Scientist: The target is a SnoaL-like domain-containing protein from Enterobacteriaceae.

Target sequence: MTNSNEIAKAARNKTRIHEFYEKIYNGHDLTALVTFISENYTDHNPYIKGGRSALEAFLKHIFHVLPKIEFSIERLVAENDFVVAHTMMRKTPSDSGSMIAEFFRLEDGIIVERWDVTMRVPNESNSEQLLI

Starting minibinder: MTIEEIEQEVKKSMREVREKQKKVGGNKKKKKKIKKTVLVRLGKKLSPYLAIDDDDDDDDEELVSAADALAWVFQVPP

Modelled complex:
Amino acid sequence: MTNSNEIAKAARNKTRIHEFYEKIYNGHDLTALVTFISENYTDHNPYIKGGRSALEAFLKHIFHVLPKIEFSIERLVAENDFVVAHTMMRKTPSDSGSMIAEFFRLEDGIIVERWDVTMRVPNESNSEQLLI
Amino acid sequence: MTIEEIEQEVKKSMREVREKQKKVGGNKKKKKKIKKTVLVRLGKKLSPYLAIDDDDDDDDEELVSAADALAWVFQVPP
Repeated sequence: MTNSNEIAKAARNKTRIHEFYEKIYNGHDLTALVTFISENYTDHNPYIKGGRSALEAFLKHIFHVLPKIEFSIERLVAENDFVVAHTMMRKTPSDSGSMIAEFFRLEDGIIVERWDVTMRVPNESNSEQLLI
Repeated sequence: MTIEEIEQEVKKSMREVREKQKKVGGNKKKKKKIKKTVLVRLGKKLSPYLAIDDDDDDDDEELVSAADALAWVFQVPP
């Protein structure tokens, strides 16, 4: 195993996360979920009580209520088996958004474990931040 | 219901959870029961607007799961 093999794995993992966002988070195609998420998947989000089937149900409810929800990747960082996504979620096109940091662990290009943290973008401070 | 009305119902329910949990102090068992009761009620109220399986309509776990998903996406604290 060489340093170049680890760099190549990290690049492939970033590509898999881009595809996951394109197909699942933004394409809302839950029939493709099994091609990205392991059968033995663990999600550490306390709102997701279970594994892959719980993630599927979670996303199904969100996509049904919010059919225009979008998740845009601002940046990805990858090392070894992990990818961290800095993401902006907008519930509708007019939404100020929420920042999400998502942490993924992959095995052979398949997501096996996930964590997230979120922060809401306050509407009031947007104008104040622009005026510094 | 509109998206904004659904969001307001979720926020109202989560305020009720916080207020009722405050009255029972640090009793984790009572706090969990309060949250479950309120989230089941919320899920039932919102069920016409949720992607709930026909087989699971009477399943409190599915109703709570749906309410949790909406609480997360609307950024309402647990």

Colleague: Every structure and binding effect we discuss is computed, not measured.

Scientist: The first mutant changes the binder's D to L at position 68 and Q to N at 75. D68, in helix 4, lies against target Y47 and forms a salt bridge with K49; Q75, in the following loop, rests on target R120. Does it gain or lose affinity?

Colleague: It gains predicted affinity and becomes the parent. L68 trades the salt bridge for packing on target K49 and keeps Y47. N75 keeps R120 and adds a hydrogen bond to target S98, while binder I52 reaches target H61. Either substitution could be responsible.

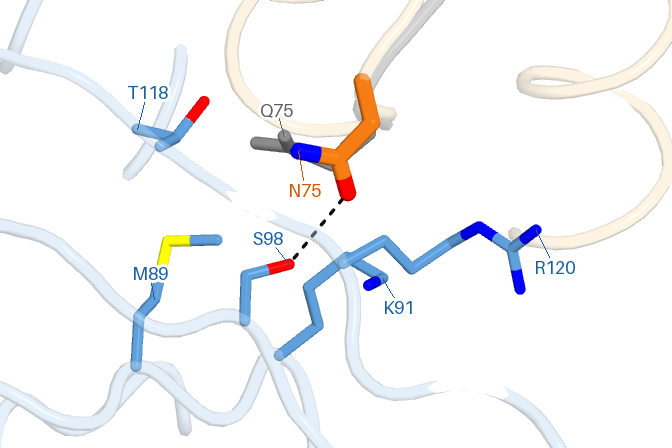
Q to N at 75 by target M89, K91, S98, T118 and R120, with the old side chain gray, the new one orange and the target blue. These views use one predicted model apiece and draw its polar contacts as dashes; a bond that most other predictions lack is treated as absent in the text.

Scientist: Next, A to S at 69 and W to Y at 72, both in helix 4. A69 touches target F58 and I62; W72 touches those plus Y47, M89, I100 and T118. Would this outcompete the parent?

Colleague: No, it is predicted to lose badly. S69 keeps alanine's contacts. Y72 hydrogen-bonds to target D116 but retains only Y47 and F58 of the old partners. Lost nonpolar packing is a plausible cause, though the substitutions can't be separated.

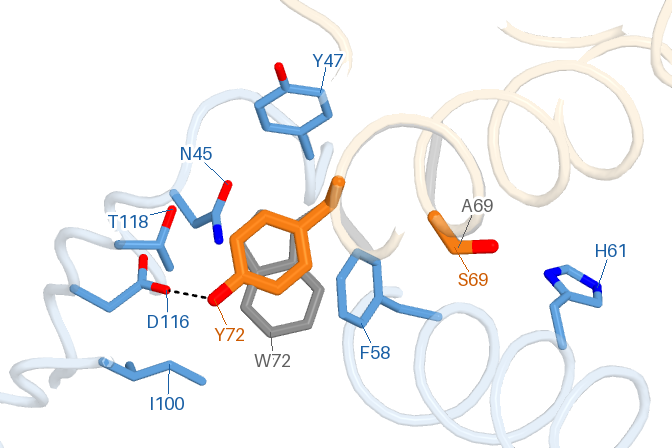
W to Y at 72 and A to S at 69, with target Y47, F58, I100 and D116.

Scientist: Does A to F at 69 alone, against target F58 and I62, compromise recognition?

Colleague: Yes, severely in the prediction. No reliable binding arrangement emerges, so I can only infer that the ring is too large for alanine's space.

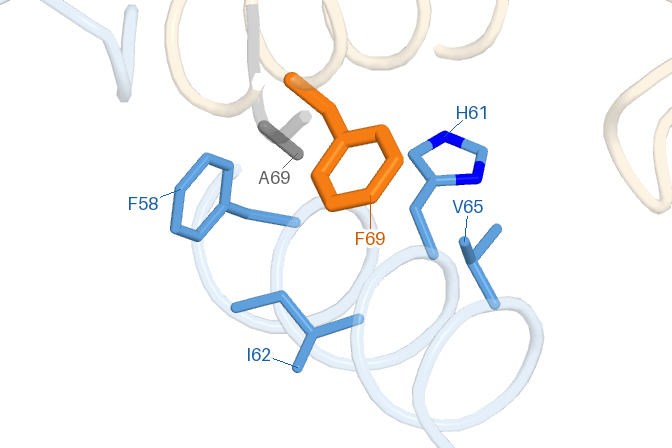
A to F at 69 near target F58, H61, I62 and V65.

Scientist: Take W to M at 72, replacing the ring that spans the target's largely nonpolar pocket. Is binding more or less avid?

Colleague: Much less avid, as modelled. M72 touches target N45, Y47 and F58 but misses I62, M89, I100 and T118. Binder A71 and P78 also lose target Y47. Being hydrophobic seems insufficient without tryptophan's breadth.

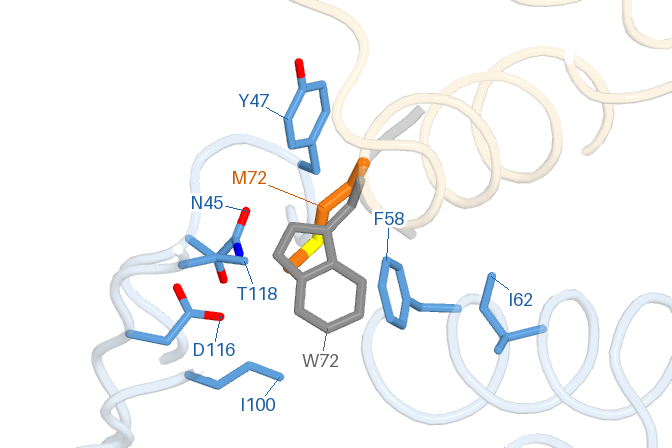
W to M at 72 among target N45, Y47, F58, I62 and I100.

Scientist: What happens to affinity with A to Y at 69, the small residue facing target F58 and I62?

Colleague: Predicted affinity falls. Y69 reaches target Y47, A57, F58 and H61, but both it and binder W72 lose target I62. The ring probably finds room at the expense of the close fit beside it.

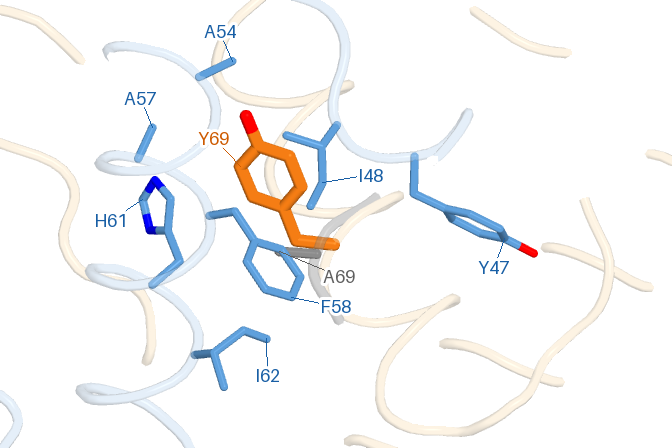
A to Y at 69 with target Y47, A57, F58, H61 and I62.

Scientist: Binder V73, in helix 4, nestles against target I62, L66, M89 and K91. Would V to I at 73 beat the parent?

Colleague: No, it would be expected to lose. I73 gains target V65 and a backbone hydrogen bond to K91 but gives up M89. Binder F74 loses target K91, and N75 its bond to target S98. One extra carbon apparently unsettles the neighbours.

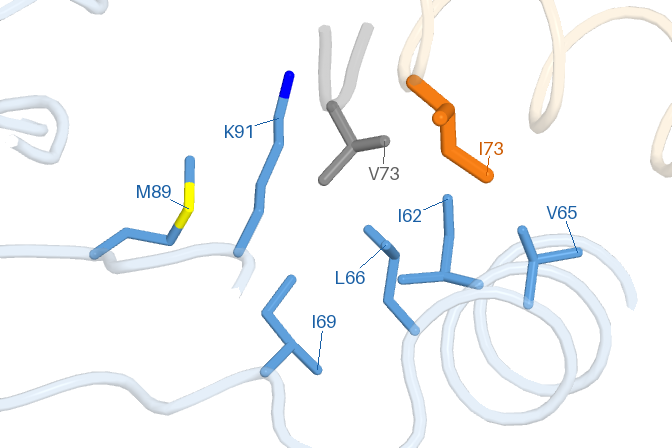
V to I at 73 amid target I62, V65, L66, M89 and K91.

Scientist: Binder E62, also in helix 4, only grazes target K60 and H61. Does E to V at 62 harm recognition?

Colleague: No, predicted recognition is about the same, and the parent stays. V62 just brushes target H61, so the glutamate probably contributes little here.

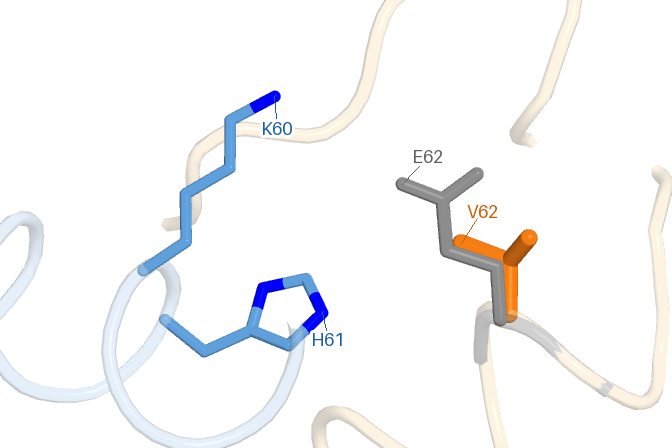
E to V at 62 beside target K60 and H61.

Scientist: Now E to R at that marginal position 62, with L to F at 68, where leucine lies on target Y47 and K49. More avid or less?

Colleague: Less avid, by prediction. R62 scarcely meets target H61, and F68 keeps leucine's partners, so the contacts don't explain it or show which substitution matters.

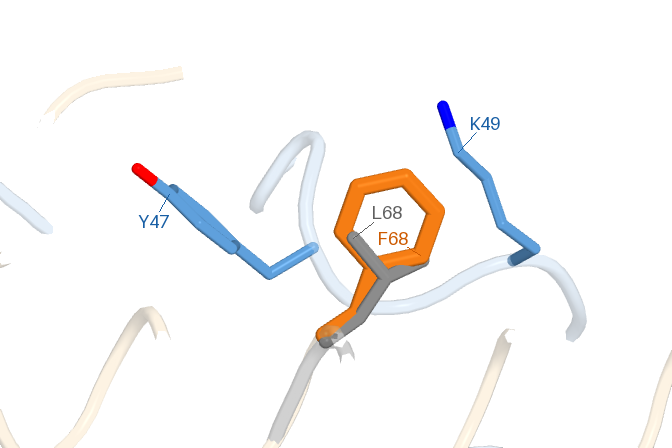
L to F at 68 against target Y47 and K49.

Scientist: Does W to S at 72, in the pocket running from target Y47 to T118, raise or lower affinity?

Colleague: It lowers computed affinity sharply. S72 retains only target Y47 and F58, and binder N75 loses target R120. A small polar side chain presumably leaves the pocket mostly empty.

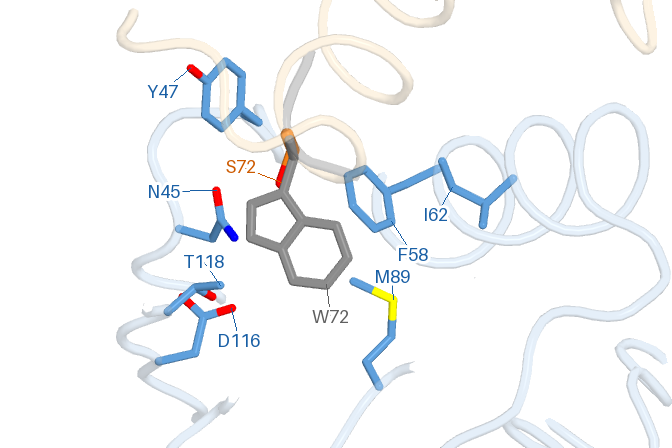
W to S at 72 with target Y47, F58, I62, M89 and T118.

Scientist: Would W to T at 72, in that same pocket, outcompete the parent?

Colleague: No, it should lose heavily. T72 also reaches only target Y47 and F58, and binder L68, A71 and N75 each lose a contact. Like tyrosine, methionine and serine, it seems unable to span the pocket.

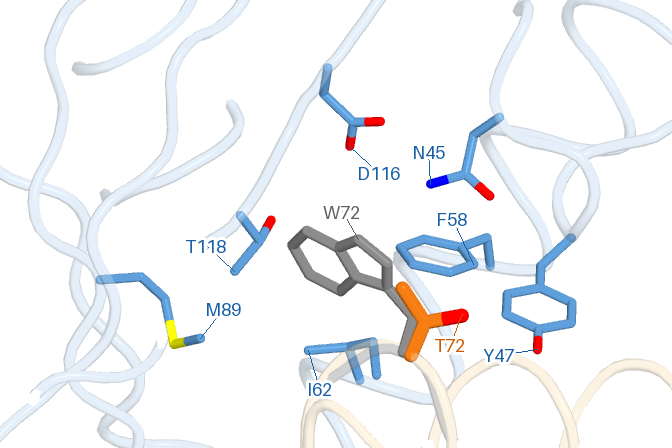
W to T at 72 with target Y47, F58, I62, M89 and T118.

Scientist: Consider F to M at 74 and P to K at 78. F74 in helix 4 leans on target K91, and the terminal P78 on target Y47. Is recognition compromised?

Colleague: Yes, the prediction is weaker. M74 makes only glancing contact, and binder V73 loses target K91. K78 packs and hydrogen-bonds with target P46 and Y47 but brings its positive charge near K49. Lost packing, repulsion or both could outweigh those bonds.

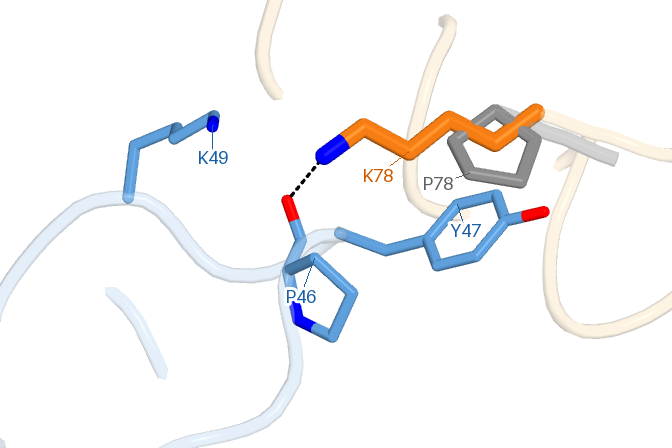
P to K at 78 near target P46, Y47 and K49.

Scientist: How avid is a mutant with S to N at 65 and A to I at 69? S65 in helix 4 skims target A57 and H61, while A69 meets target F58 and I62.

Colleague: Far less avid in the prediction, with no dependable placement on the target. Crowding at 69 would fit the earlier mutants, but N65 may contribute.

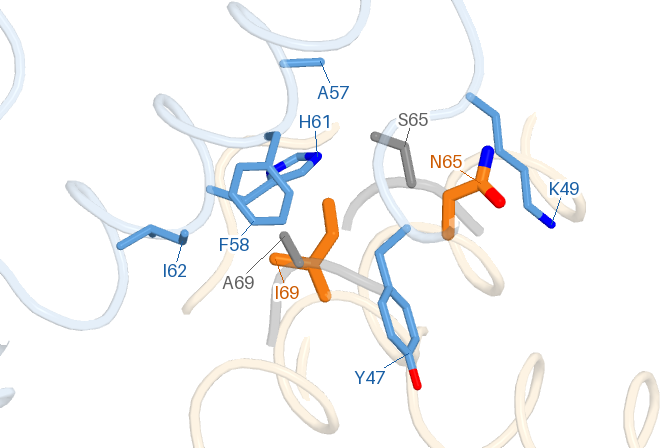
A to I at 69 and S to N at 65, with target A57, F58, H61 and I62.

Scientist: Next, L to I at 70 and V to P at 73. L70 in helix 4 covers target V65, and V73 meets target I62, L66, M89 and K91. Is affinity gained or lost?

Colleague: Predicted affinity drops steeply, and the binder shifts. I70 keeps target V65 and adds a backbone bond to K91, but P73 swaps all of valine's partners for T118. Proline lacks the amide hydrogen a helix uses, making it a suspect, though it isn't tested alone.

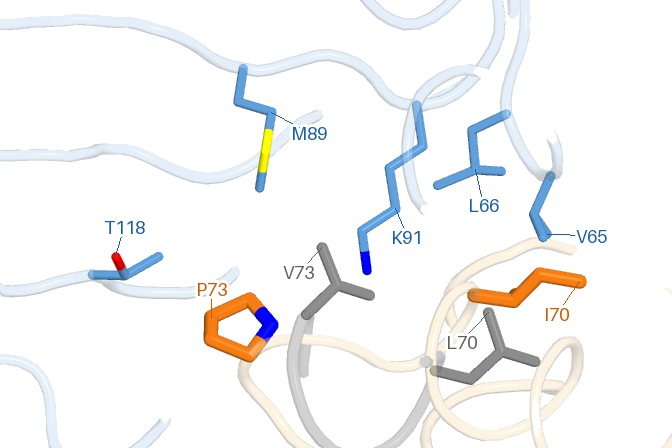
V to P at 73 and L to I at 70 by target V65, L66, M89, K91 and T118, with the old binder laid onto the new pose.

Scientist: Would P to L at 78, the terminal residue resting on target Y47, outcompete the parent?

Colleague: Yes, it is predicted to, and it becomes the new parent. L78 packs on target P46 and Y47 and forms a backbone hydrogen bond to Y47, while binder E62 gains a bond to target H61. Lysine reached this loop too; leucine may suit it by covering the rings without bringing charge near target K49.

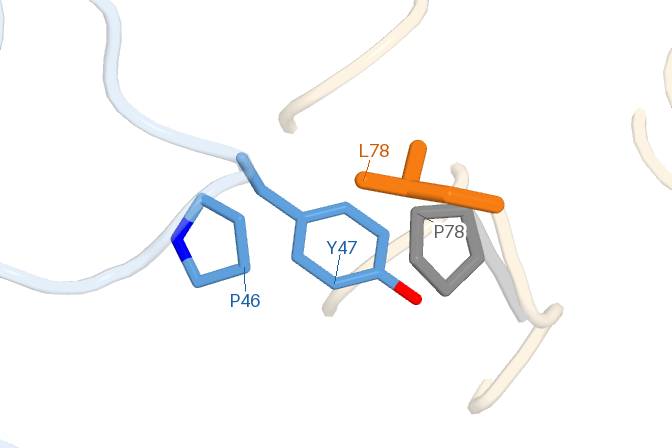
P to L at 78 against target P46 and Y47.

Scientist: Do Y to M at 49 and A to R at 71 impair recognition? Binder Y49, in helix 2, hardly reaches target H64 and V65; A71, in helix 4, touches target Y47.

Colleague: Yes, predicted recognition suffers greatly. M49 makes a backbone bond to target H64 and R71 keeps Y47, but binder A51, I52 and E62 lose contacts with target K60 and H61. Either substitution might disturb how the binder sits along that target helix.

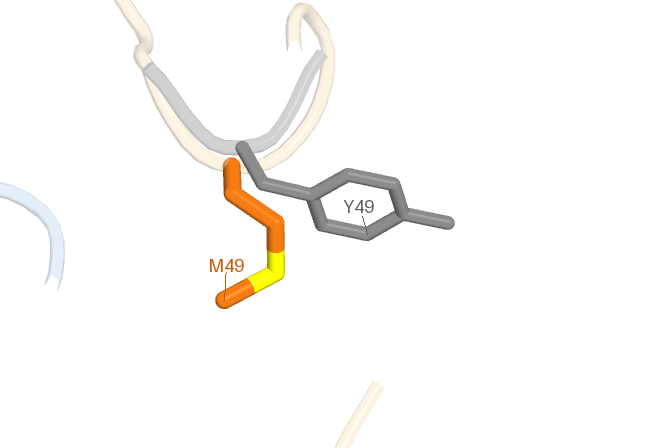
Y to M at 49, with no target residue close enough to draw.

Scientist: And L to V at 50 with A to W at 69? L50, in a binder loop, contacts target V65; A69 faces target F58 and I62. Is binding more or less avid?

Colleague: Far less avid, as computed. V50 keeps its partner and W69 adds target H61 and V65, yet binder L70 loses target V65 and A51 loses target K60. Bulk at 69 may again displace its neighbours, although V50 can't be excluded.

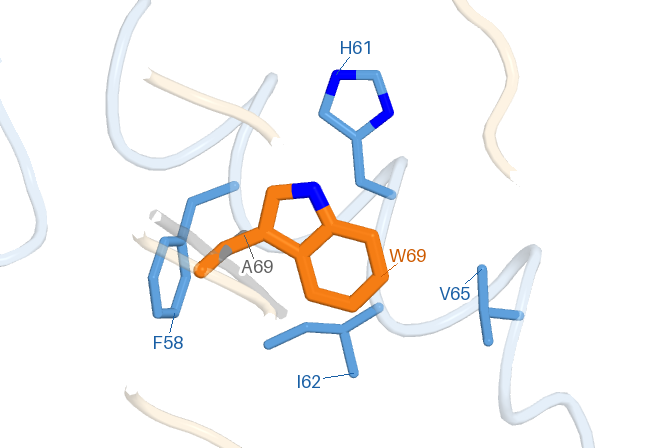
A to W at 69 among target F58, H61, I62 and V65.

Scientist: Binder I6, in helix 1, has only a faint contact with target V65. What does I to G at 6 do to affinity?

Colleague: It causes a large predicted loss. G6 has no lasting target contact, binder W72 loses target T118, and L78 its bond to target Y47. Perhaps isoleucine supports the binder's own fold, which flexible glycine would loosen.

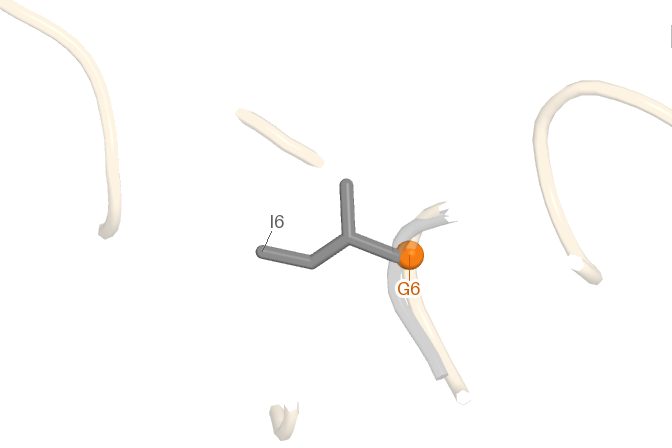
I to G at 6, with the old binder laid onto the new pose and no target residue close enough to draw.

Scientist: Binder A66, in helix 4, sits against target H61. Would A to G at 66 win against the parent?

Colleague: Probably not; they look evenly matched in the prediction, so the parent stays. G66 nearly loses target H61 and L78 loses its bond to target Y47, but binder A51 gains packing and a backbone bond with H61, which may compensate.

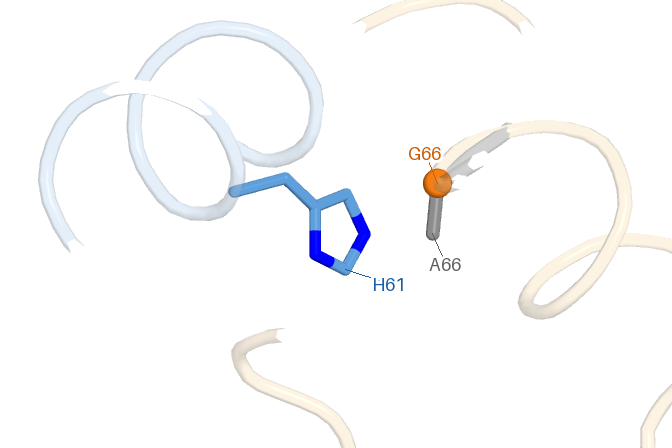
A to G at 66 beside target H61.

Scientist: Does I to H at 52, a binder loop residue packed against target H61, compromise recognition?

Colleague: No, modelled recognition is essentially unaffected, and the parent is kept. H52 holds no consistent target contact, while binder D53 gains a salt bridge to target K60, possibly offsetting the loss.

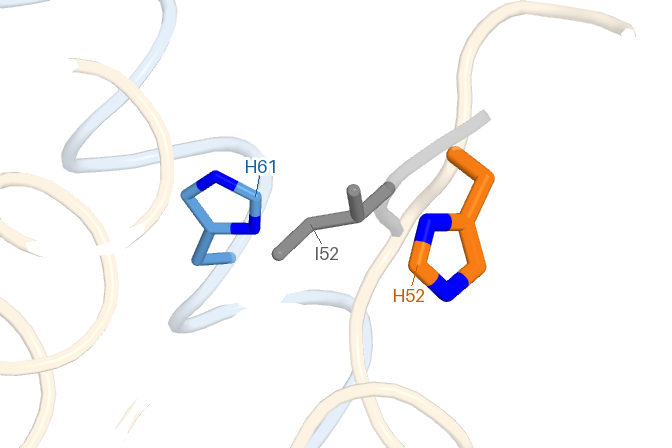
I to H at 52 beside target H61.

Scientist: Which design comes out best overall?

Colleague: The one carrying D to L at 68, Q to N at 75 and P to L at 78. It is predicted to bind better than the start, with a confidently modelled interface.

Final sequence: MTIEEIEQEVKKSMREVREKQKKVGGNKKKKKKIKKTVLVRLGKKLSPYLAIDDDDDDDDEELVSAALALAWVFNVPL

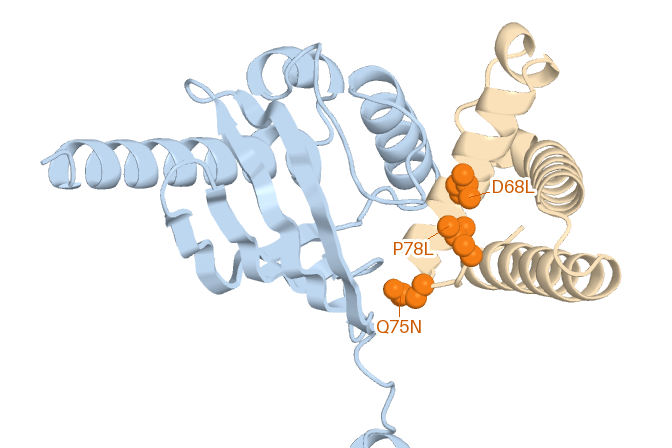
The final complex, with the target pale blue, the binder pale orange and side chains that differ from the start as orange spheres.

Scientist: So what does this target want from a binder?

Colleague: The predictions favor a closely fitted, nonpolar face on helix 4. Tryptophan at 72 spans target Y47, F58, I62, M89, I100 and T118. Beside it they favor tiny alanine at 69, against target F58 and I62, and compact valine at 73, reaching target L66 and M89. Leucine at 78 suits target P46 and Y47. Leucine at 68 and asparagine at 75, which bonds to target S98, are favored as a pair. Positions 52, 62 and 66 each tolerate the single substitution tried.

They argue against smaller residues at 72, bulk at 69, isoleucine at 73 and glycine at 6, despite that position's slight contact. Proline at 73 and positive charge near target K49 are also suspect, though seen only in double mutants. Added contacts seem to help only when the fit around them survives.